A minibinder against a DUF433 domain-containing protein

The binder covered a largely helical face of its target, a DUF433 domain-containing protein from the Terrabacteria group. This surface combined leucines and alanines with scattered charged side chains, bordered by proline-containing loops. The binder had 88 residues and made most of its contacts through its first and fourth helices.

Target sequence: MKLPEAPELVREIVGEHPYDYYPLGQFVVIAPGVCGGRPTFKYTRLEVSAVLSLLSEGRSIDEVAAAYAMSNLRQEAIREALRLADEALTHPRLND

Starting binder sequence: MKESFFNFDNERFFLYYLELLFAFFGDAGADIREEIDKAKAGKLSKKELIKLRRKFKRAFRRMERRLANTDDPDLKDFIKKMRKRLSQ

Modelled complex:
């Protein structure tokens, strides 16, 4: 099974402003001009790496979602981030 | 910003997946994050990828011990999958 190719750019209008992004999943995106193009949760400036770092320190998904409730971070978005990280290990460049 | 050309290709896509992976395995003092930032600035060679995979295994072992007593079923499942993949 091969990893998907790079997604196509999606453009939405959010509050009269363009919001361009490359979807990595339903919740995780790469939006040019947002956080240096690093992965963020859609419609936020919250970097996925910050959330994953808290999990790696021993916090549960429930605790992390509560910590970012102001950003409307949902547990299913955190689960998607974990899935994407797991899928990264199947990339051909890491397995050759 | 509108005048910037963002060239998003499969190599950059791979590097962002790599960032997600290393963020999860990194400690608070994230040496591995610096390696990924260097990789995003330039192309990783095969030798560098092998070194990175060895750093993955070490980081995973530390995180696995740190999370040995987690009750979170999603984290348990993630660790189980990662252990299997890294045993290859």
């Amino acid at each position: 099974m091969k990893l998907p190719e790079a997604p196509e750019l999606v453009r939405e209008i959010v509050g009269e402003h363009p919001y361009d992004y490359y979807p990595l999943g339903q919740f995780v995106v790469i939006a040019p001009g947002v956080c240096g193009g690093r992965p963020t949760f859609k419609y936020t400036r919250l970097e996925v790496s910050a959330v994953l770092s808290l999990l790696s320190e021993g916090r549960s998904i429930d605790e992390v979602a509560a910590a970012y409730a102001m950003s409307n971070l949902r547990q299913e978005a955190i689960r998607e981030a974990l899935r994407l990280a797991d899928e990264a290990l199947t990339h051909p460049r890491l397995n050759d | 910003m509108k005048e910037s050309f963002f060239n998003f290709d499969n190599e950059r896509f791979f590097l962002y997946y790599l960032e997600l992976l290393f963020a999860f395995f990194g400690d608070a003092g994230a040496d591995i994050r610096e390696e990924i930032d260097k990789a995003k600035a330039g192309k990783l060679s095969k030798k560098e990828l092998i070194k990175l995979r060895r750093k993955f295994k070490r980081a995973f072992r530390r995180m696995e011990r740190r999370l040995a007593n987690t009750d979170d079923p999603d984290l348990k499942d993630f660790i189980k999958k990662m252990r299997k993949r890294l045993s290859q």

All structures and binding changes described here were predicted by a computational model, not observed. Each variant was built on the best design so far and compared with it, and every mutation was in the binder.

The first variant was Phe8Leu/Tyr17Gln. Phe8, in a loop, had rested on target Pro7, Tyr22 and Ile30, and Tyr17, in the first helix, on target Leu84 and Ala88. Predicted binding was improved, and both mutations were kept. Leu8 retained the old partners, added target Ala6 and made a backbone hydrogen bond to Tyr22, while Gln17 still touched Ala88. Smaller side chains may have let the binder settle closer, though neither mutation was tested alone.

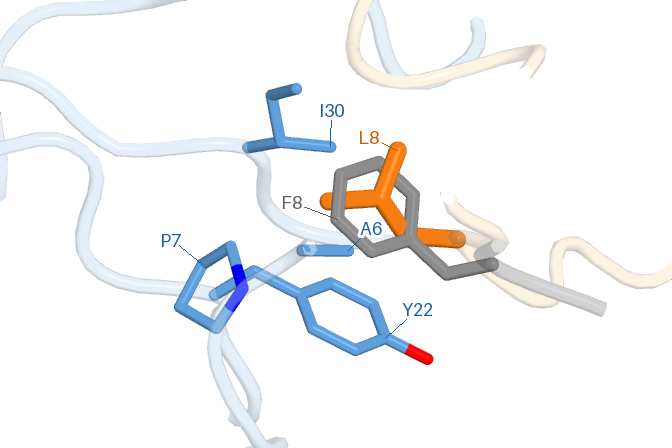
Phe8Leu beside target Ala6, Pro7, Tyr22 and Ile30, with the old side chain gray, the new one orange and target residues blue. Here and below, any dashes link polar atoms that lie close in one sampled model; only those that persist from model to model count as bonds in the text.

Leu75Thr/Arg85Tyr/Leu86Gln altered the fourth helix. The two leucines had touched target Leu82 and Leu89, respectively, and Arg85 had formed a salt bridge with target Asp86 while lying against Leu89 and Thr90. The variant was predicted to bind much more weakly. Thr75 and Gln86 made no lasting contact, and Tyr85 lost the salt bridge. Removing both hydrophobic contacts and a charge pair probably loosened this helix from the target.

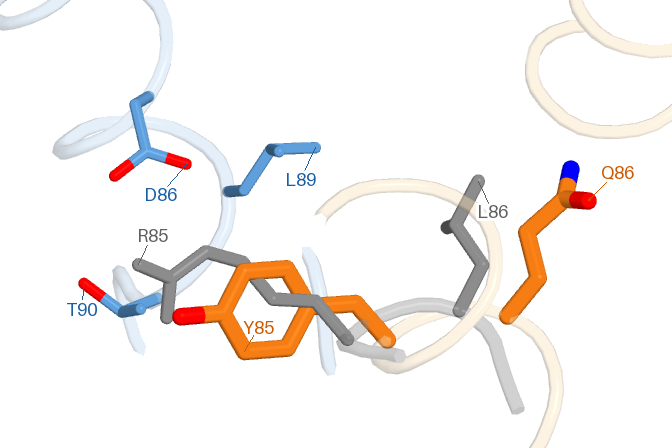
Arg85Tyr and Leu86Gln with target Asp86, Leu89 and Thr90.

Leu20Arg/Arg85Gln changed a first-helix leucine that sat against target Pro39 and Val48, along with the arginine paired with target Asp86. The predicted loss was large, and the model could not place the binder reliably. A charge in a hydrophobic site and a missing salt bridge were both plausible causes.

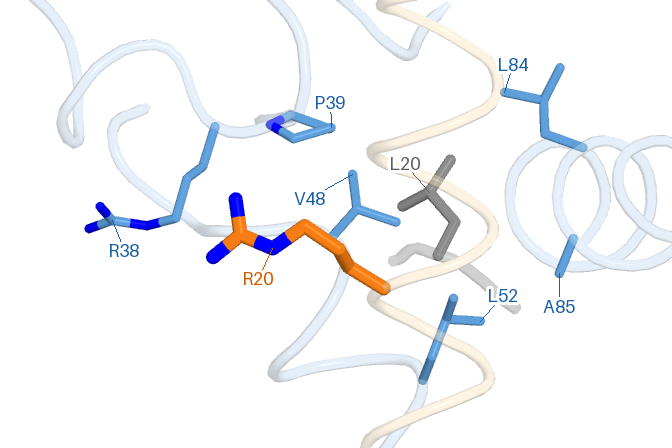
Leu20Arg, laid onto the earlier design's pose, near target Pro39, Val48, Leu52 and Leu84.

In Phe6Arg/Leu21Arg/Phe78Lys, the old residues had touched target Ile30 (Phe6), Ala88 and Leu89 (Leu21), and Leu82, Ala85 and Asp86 (Phe78). This variant was predicted to bind far worse. No dependable complex emerged, perhaps because three positive charges now faced mostly nonpolar surface.

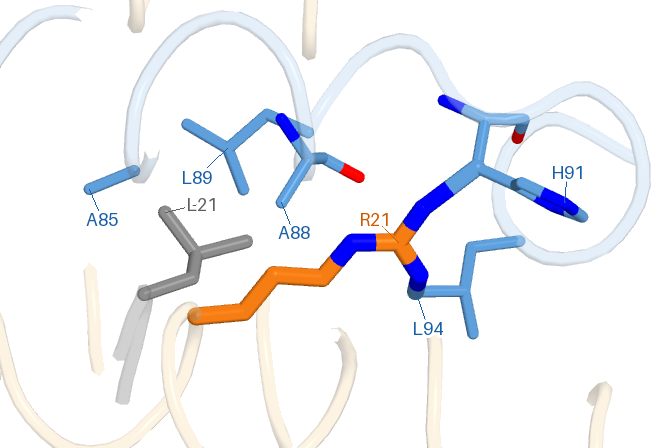
Leu21Arg with target Ala85, Ala88, Leu89 and Leu94.

Leu21Phe/Arg85Ala again changed the leucine against target Ala88 and Leu89 and the partner of target Asp86. Predicted binding was sharply reduced, and the binder's position was uncertain. The ring may have been too bulky, or the lost salt bridge may have been enough.

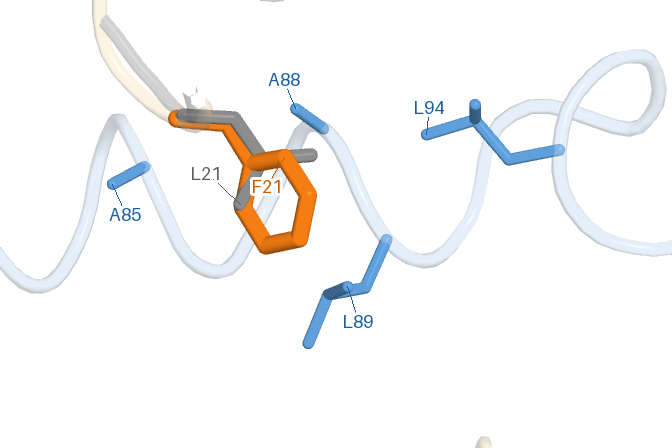
Leu21Phe with target Ala85, Ala88, Leu89 and Leu94.

Glu11Val replaced a first-helix glutamate that formed a salt bridge with target Arg93. The predicted effect was negative. Val11 only grazed target Leu3, so the charge pair had apparently been worth more than this faint nonpolar contact.

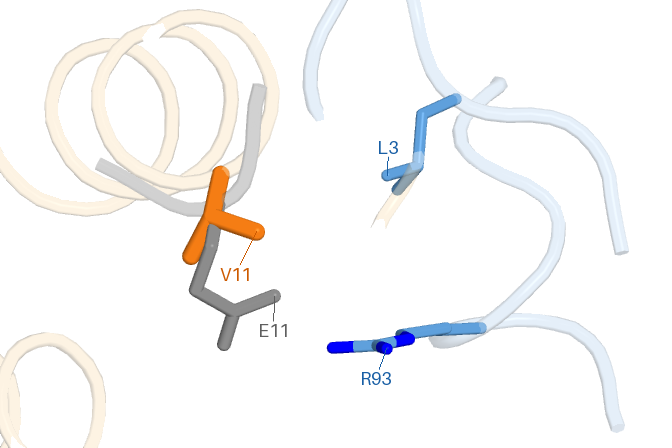
Glu11Val with target Leu3 and Arg93.

Next came Leu8Phe/Phe13Ser/Arg85Val. Leu8 had lain against target Ala6, Pro7, Tyr22 and Ile30, Phe13 against target Pro4 through Pro7 and Leu24, and Arg85 against target Asp86, Leu89 and Thr90. The variant was predicted to bind much worse, with no trustworthy placement. Serine presumably could not cover the surface that the Phe13 ring had, but the other two mutations may also have contributed.

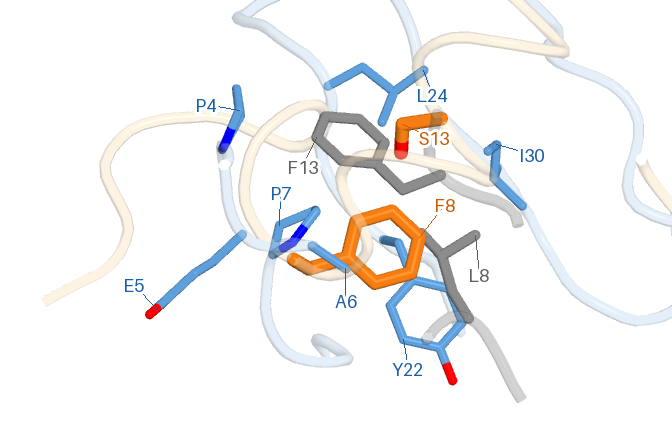
Leu8Phe and Phe13Ser, laid onto the earlier design's pose, near target Pro4, Ala6, Pro7, Tyr22, Leu24 and Ile30.

Leu49Arg/Met63Leu/Arg85Lys changed two third-helix residues along with the partner of target Asp86. Leu49 had touched target Arg93, whereas Met63 had no persistent contact. The variant was predicted to bind more tightly, and all three mutations were carried forward. Lys85 preserved the salt bridge, Leu63 reached target Ser56, and Arg49 brushed target Arg93, Leu94 and Asp96. Elsewhere, binder Gln17 gained a hydrogen bond to the backbone of target Leu84. The gain could not be assigned to one mutation, but lysine appeared to be an adequate substitute for arginine.

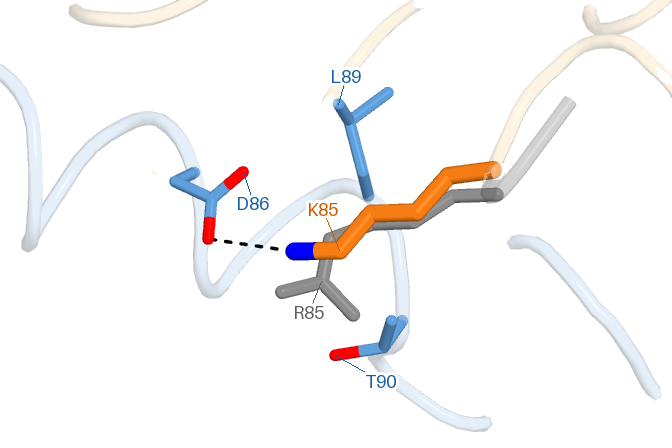
Arg85Lys with target Asp86, Leu89 and Thr90.

Phe56Met replaced a third-helix residue that by then had no stable contact with the target. It gave a predicted gain and was kept. Met56 reached target Leu89, as did binder Phe60. The flexible methionine probably fitted around this leucine more easily than the rigid ring had.

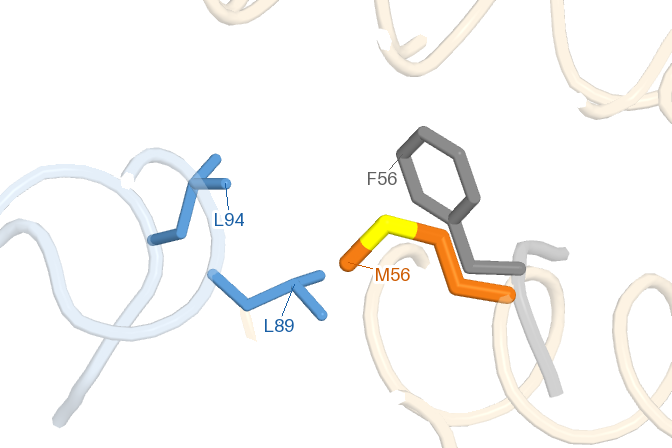
Phe56Met with target Leu89 and Leu94.

Phe13Tyr/Leu20Gln/Leu21Phe altered the first helix. Phe13 had touched target Pro4 through Ala6, Leu24 and Leu84; Leu20 had touched target Pro39, Val48, Ser49 and Leu52; and Leu21 had touched target Ala85 and Leu89. Predicted binding was greatly reduced. Tyr13 exchanged Leu84 for Pro7, Gln20 kept only Pro39, and Phe21 kept only Leu89. A polar amide in the hydrophobic site at position 20 was a likely contributor.

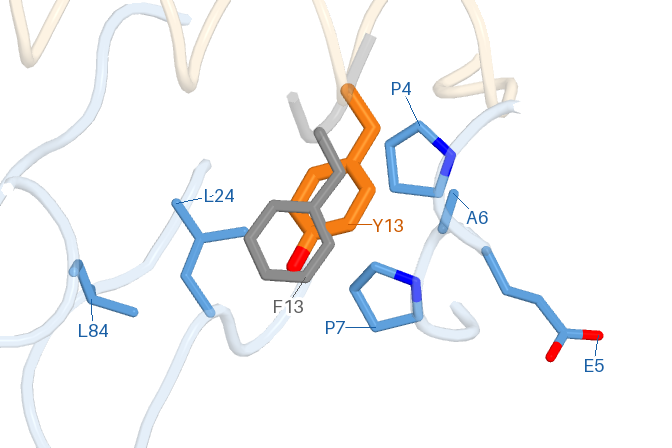
Phe13Tyr with target Pro4, Glu5, Ala6, Pro7, Leu24 and Leu84.

Leu20Ile changed only the leucine nestled among target Pro39, Val48, Ser49 and Leu52. The variant was predicted to bind far more weakly. Ile20 left Ser49 and Leu52 for target Leu84 and Ala85, and binder Gln17 lost its backbone hydrogen bond to Leu84. Isoleucine is as hydrophobic as leucine but branches closer to the backbone, so the site seemed to select for shape as well.

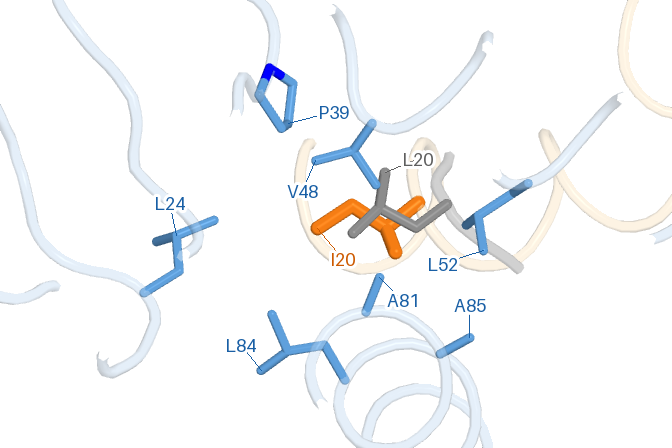
Leu20Ile with target Pro39, Val48, Leu52, Leu84 and Ala85.

In Leu15Trp/Lys85Trp, Leu15 of the first helix had only skimmed target Arg93, while Lys85 had held the salt bridge to target Asp86. The predicted effect was strongly negative. Trp15 remained marginal. Trp85 touched target Leu89 and Leu94 and hydrogen-bonded to Asn95 and the Leu89 backbone, but it left Asp86. These new contacts apparently did not make up for the charge pair, although Trp15 may have carried its own cost.

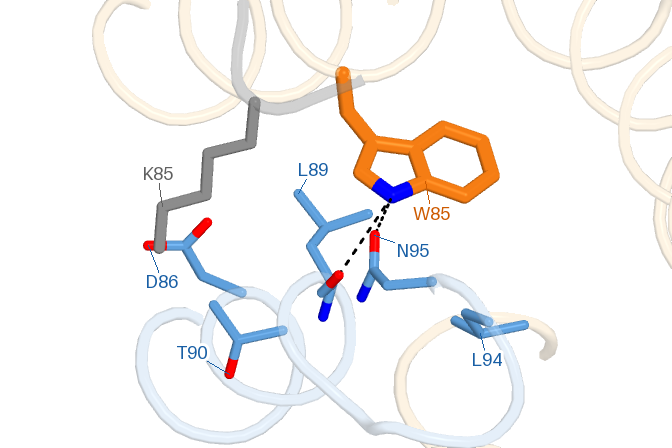
Lys85Trp with target Asp86, Leu89, Thr90, Leu94 and Asn95.

Phe6Lys replaced a loop residue that leaned on target Tyr22. The variant was predicted to bind worse. Lys6 made a backbone hydrogen bond to Tyr22, but the ring contact was gone, and binder Phe13 lost target Glu5 and Ala6. A nonpolar ring seemed to suit this edge better than a positive charge.

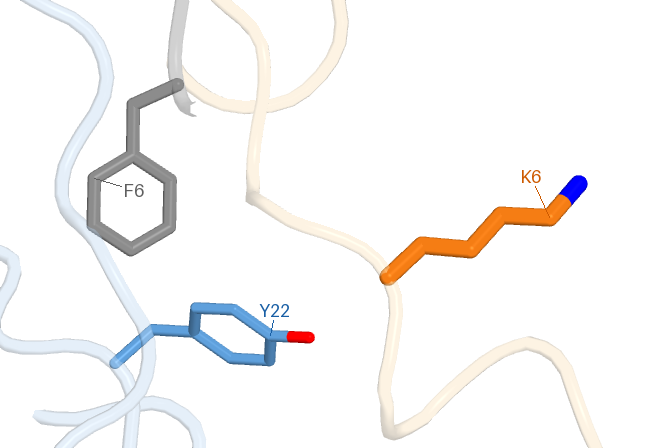
Phe6Lys beside target Tyr22, with the old binder laid onto the new pose.

Leu75Lys changed a fourth-helix leucine that now rested on target Leu55. The result was a large predicted loss. Lys75 hydrogen-bonded to the backbone of target Arg59 instead, and binder Phe24 lost target Leu52. Together with the earlier threonine variant, this suggested that position 75 needed a hydrophobic side chain.

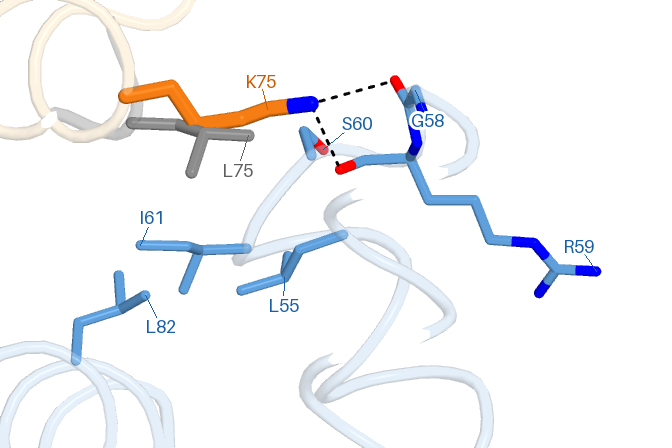
Leu75Lys with target Leu55, Arg59, Ile61 and Leu82.

Phe25Leu altered a first-helix residue in only glancing contact with target Ser56. It was predicted to bind better and was carried forward. Leu25 was just as peripheral, and binder Phe60 lost target Leu89, so the contacts did not explain the gain.

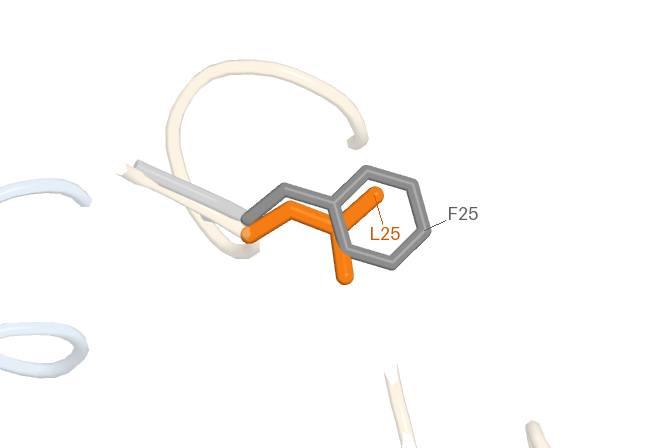
Phe25Leu, with no target residue close enough to be drawn.

Leu20Ile was then tried on this updated design, where Leu20 touched target Pro39, Val48, Ser49, Leu52 and Ala85. Predicted binding was again much reduced. Ile20 kept Pro39 and Ala85 and gained target Leu84, but lost the other three. The repeat strengthened the inference that leucine's shape mattered here.

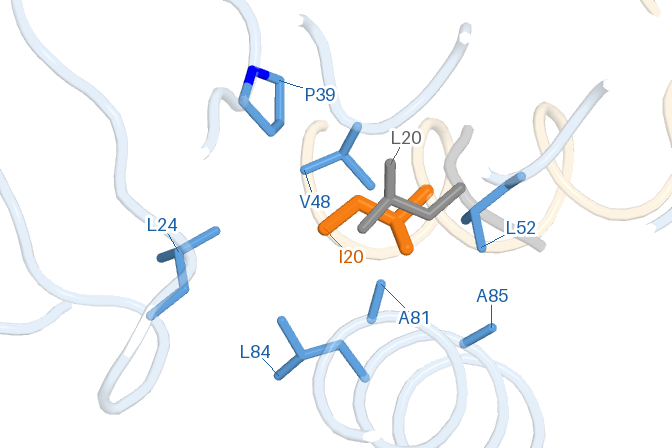
Leu20Ile with target Pro39, Val48, Leu52, Leu84 and Ala85.

Asp74Glu lengthened a fourth-helix side chain that formed a salt bridge with target Arg79. Predicted binding was essentially unchanged, and Asp74 stayed. Glu74 maintained the bridge, suggesting that either acid could reach the flexible arginine.

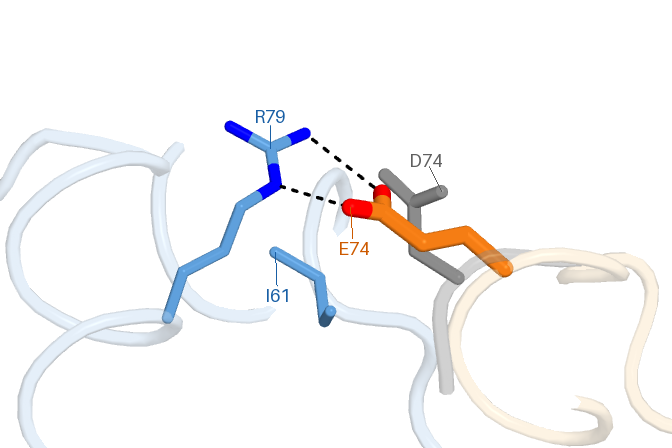
Asp74Glu with target Ile61 and Arg79.

The best design overall carried Phe8Leu/Tyr17Gln/Phe25Leu/Leu49Arg/Phe56Met/Met63Leu/Arg85Lys. It was predicted to bind far better than the starting design, and its interface was modelled with confidence.

Final binder sequence: MKESFFNLDNERFFLYQLELLFAFLGDAGADIREEIDKAKAGKLSKKERIKLRRKMKRAFRRLERRLANTDDPDLKDFIKKMRKKLSQ

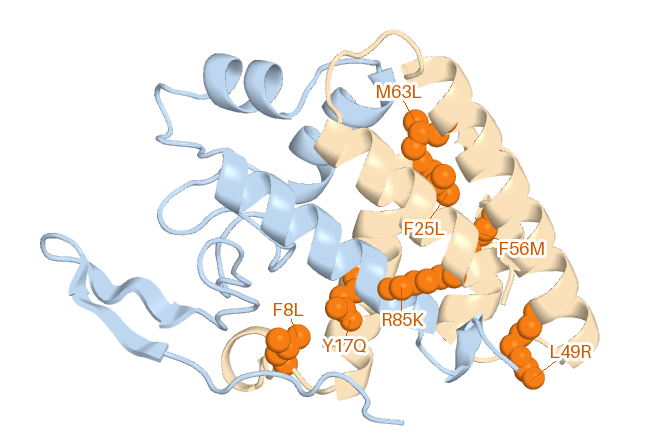
The whole final complex, with the target pale blue, the binder pale orange and side chains that differ from the start shown as orange spheres.

The predictions favored a closely fitted hydrophobic center. The clearest preference was for leucine at binder position 20, against target Pro39, Val48 and Leu52. Binder Leu75 on target Leu55, Met56 on target Leu89 and Phe6 on target Tyr22 were each supported by a single mutation. Binder Leu8, Phe13, Gln17, Leu21, Phe78 and Leu86 also belonged to the favored interface, but were changed only in combinations. Binder Phe14 and Phe24 made broad contacts and went untested.

Around that center, the predictions favored complementary charges: binder Glu11 opposite target Arg93, either acid at binder position 74 opposite target Arg79, and lysine or arginine at binder position 85 opposite target Asp86. Every variant without a positive charge at 85 was predicted to bind much worse, although each carried other mutations. The changes to avoid, by these predictions, were polar or charged side chains on the hydrophobic patches, removal of the salt bridges, and even an isoleucine in place of Leu20.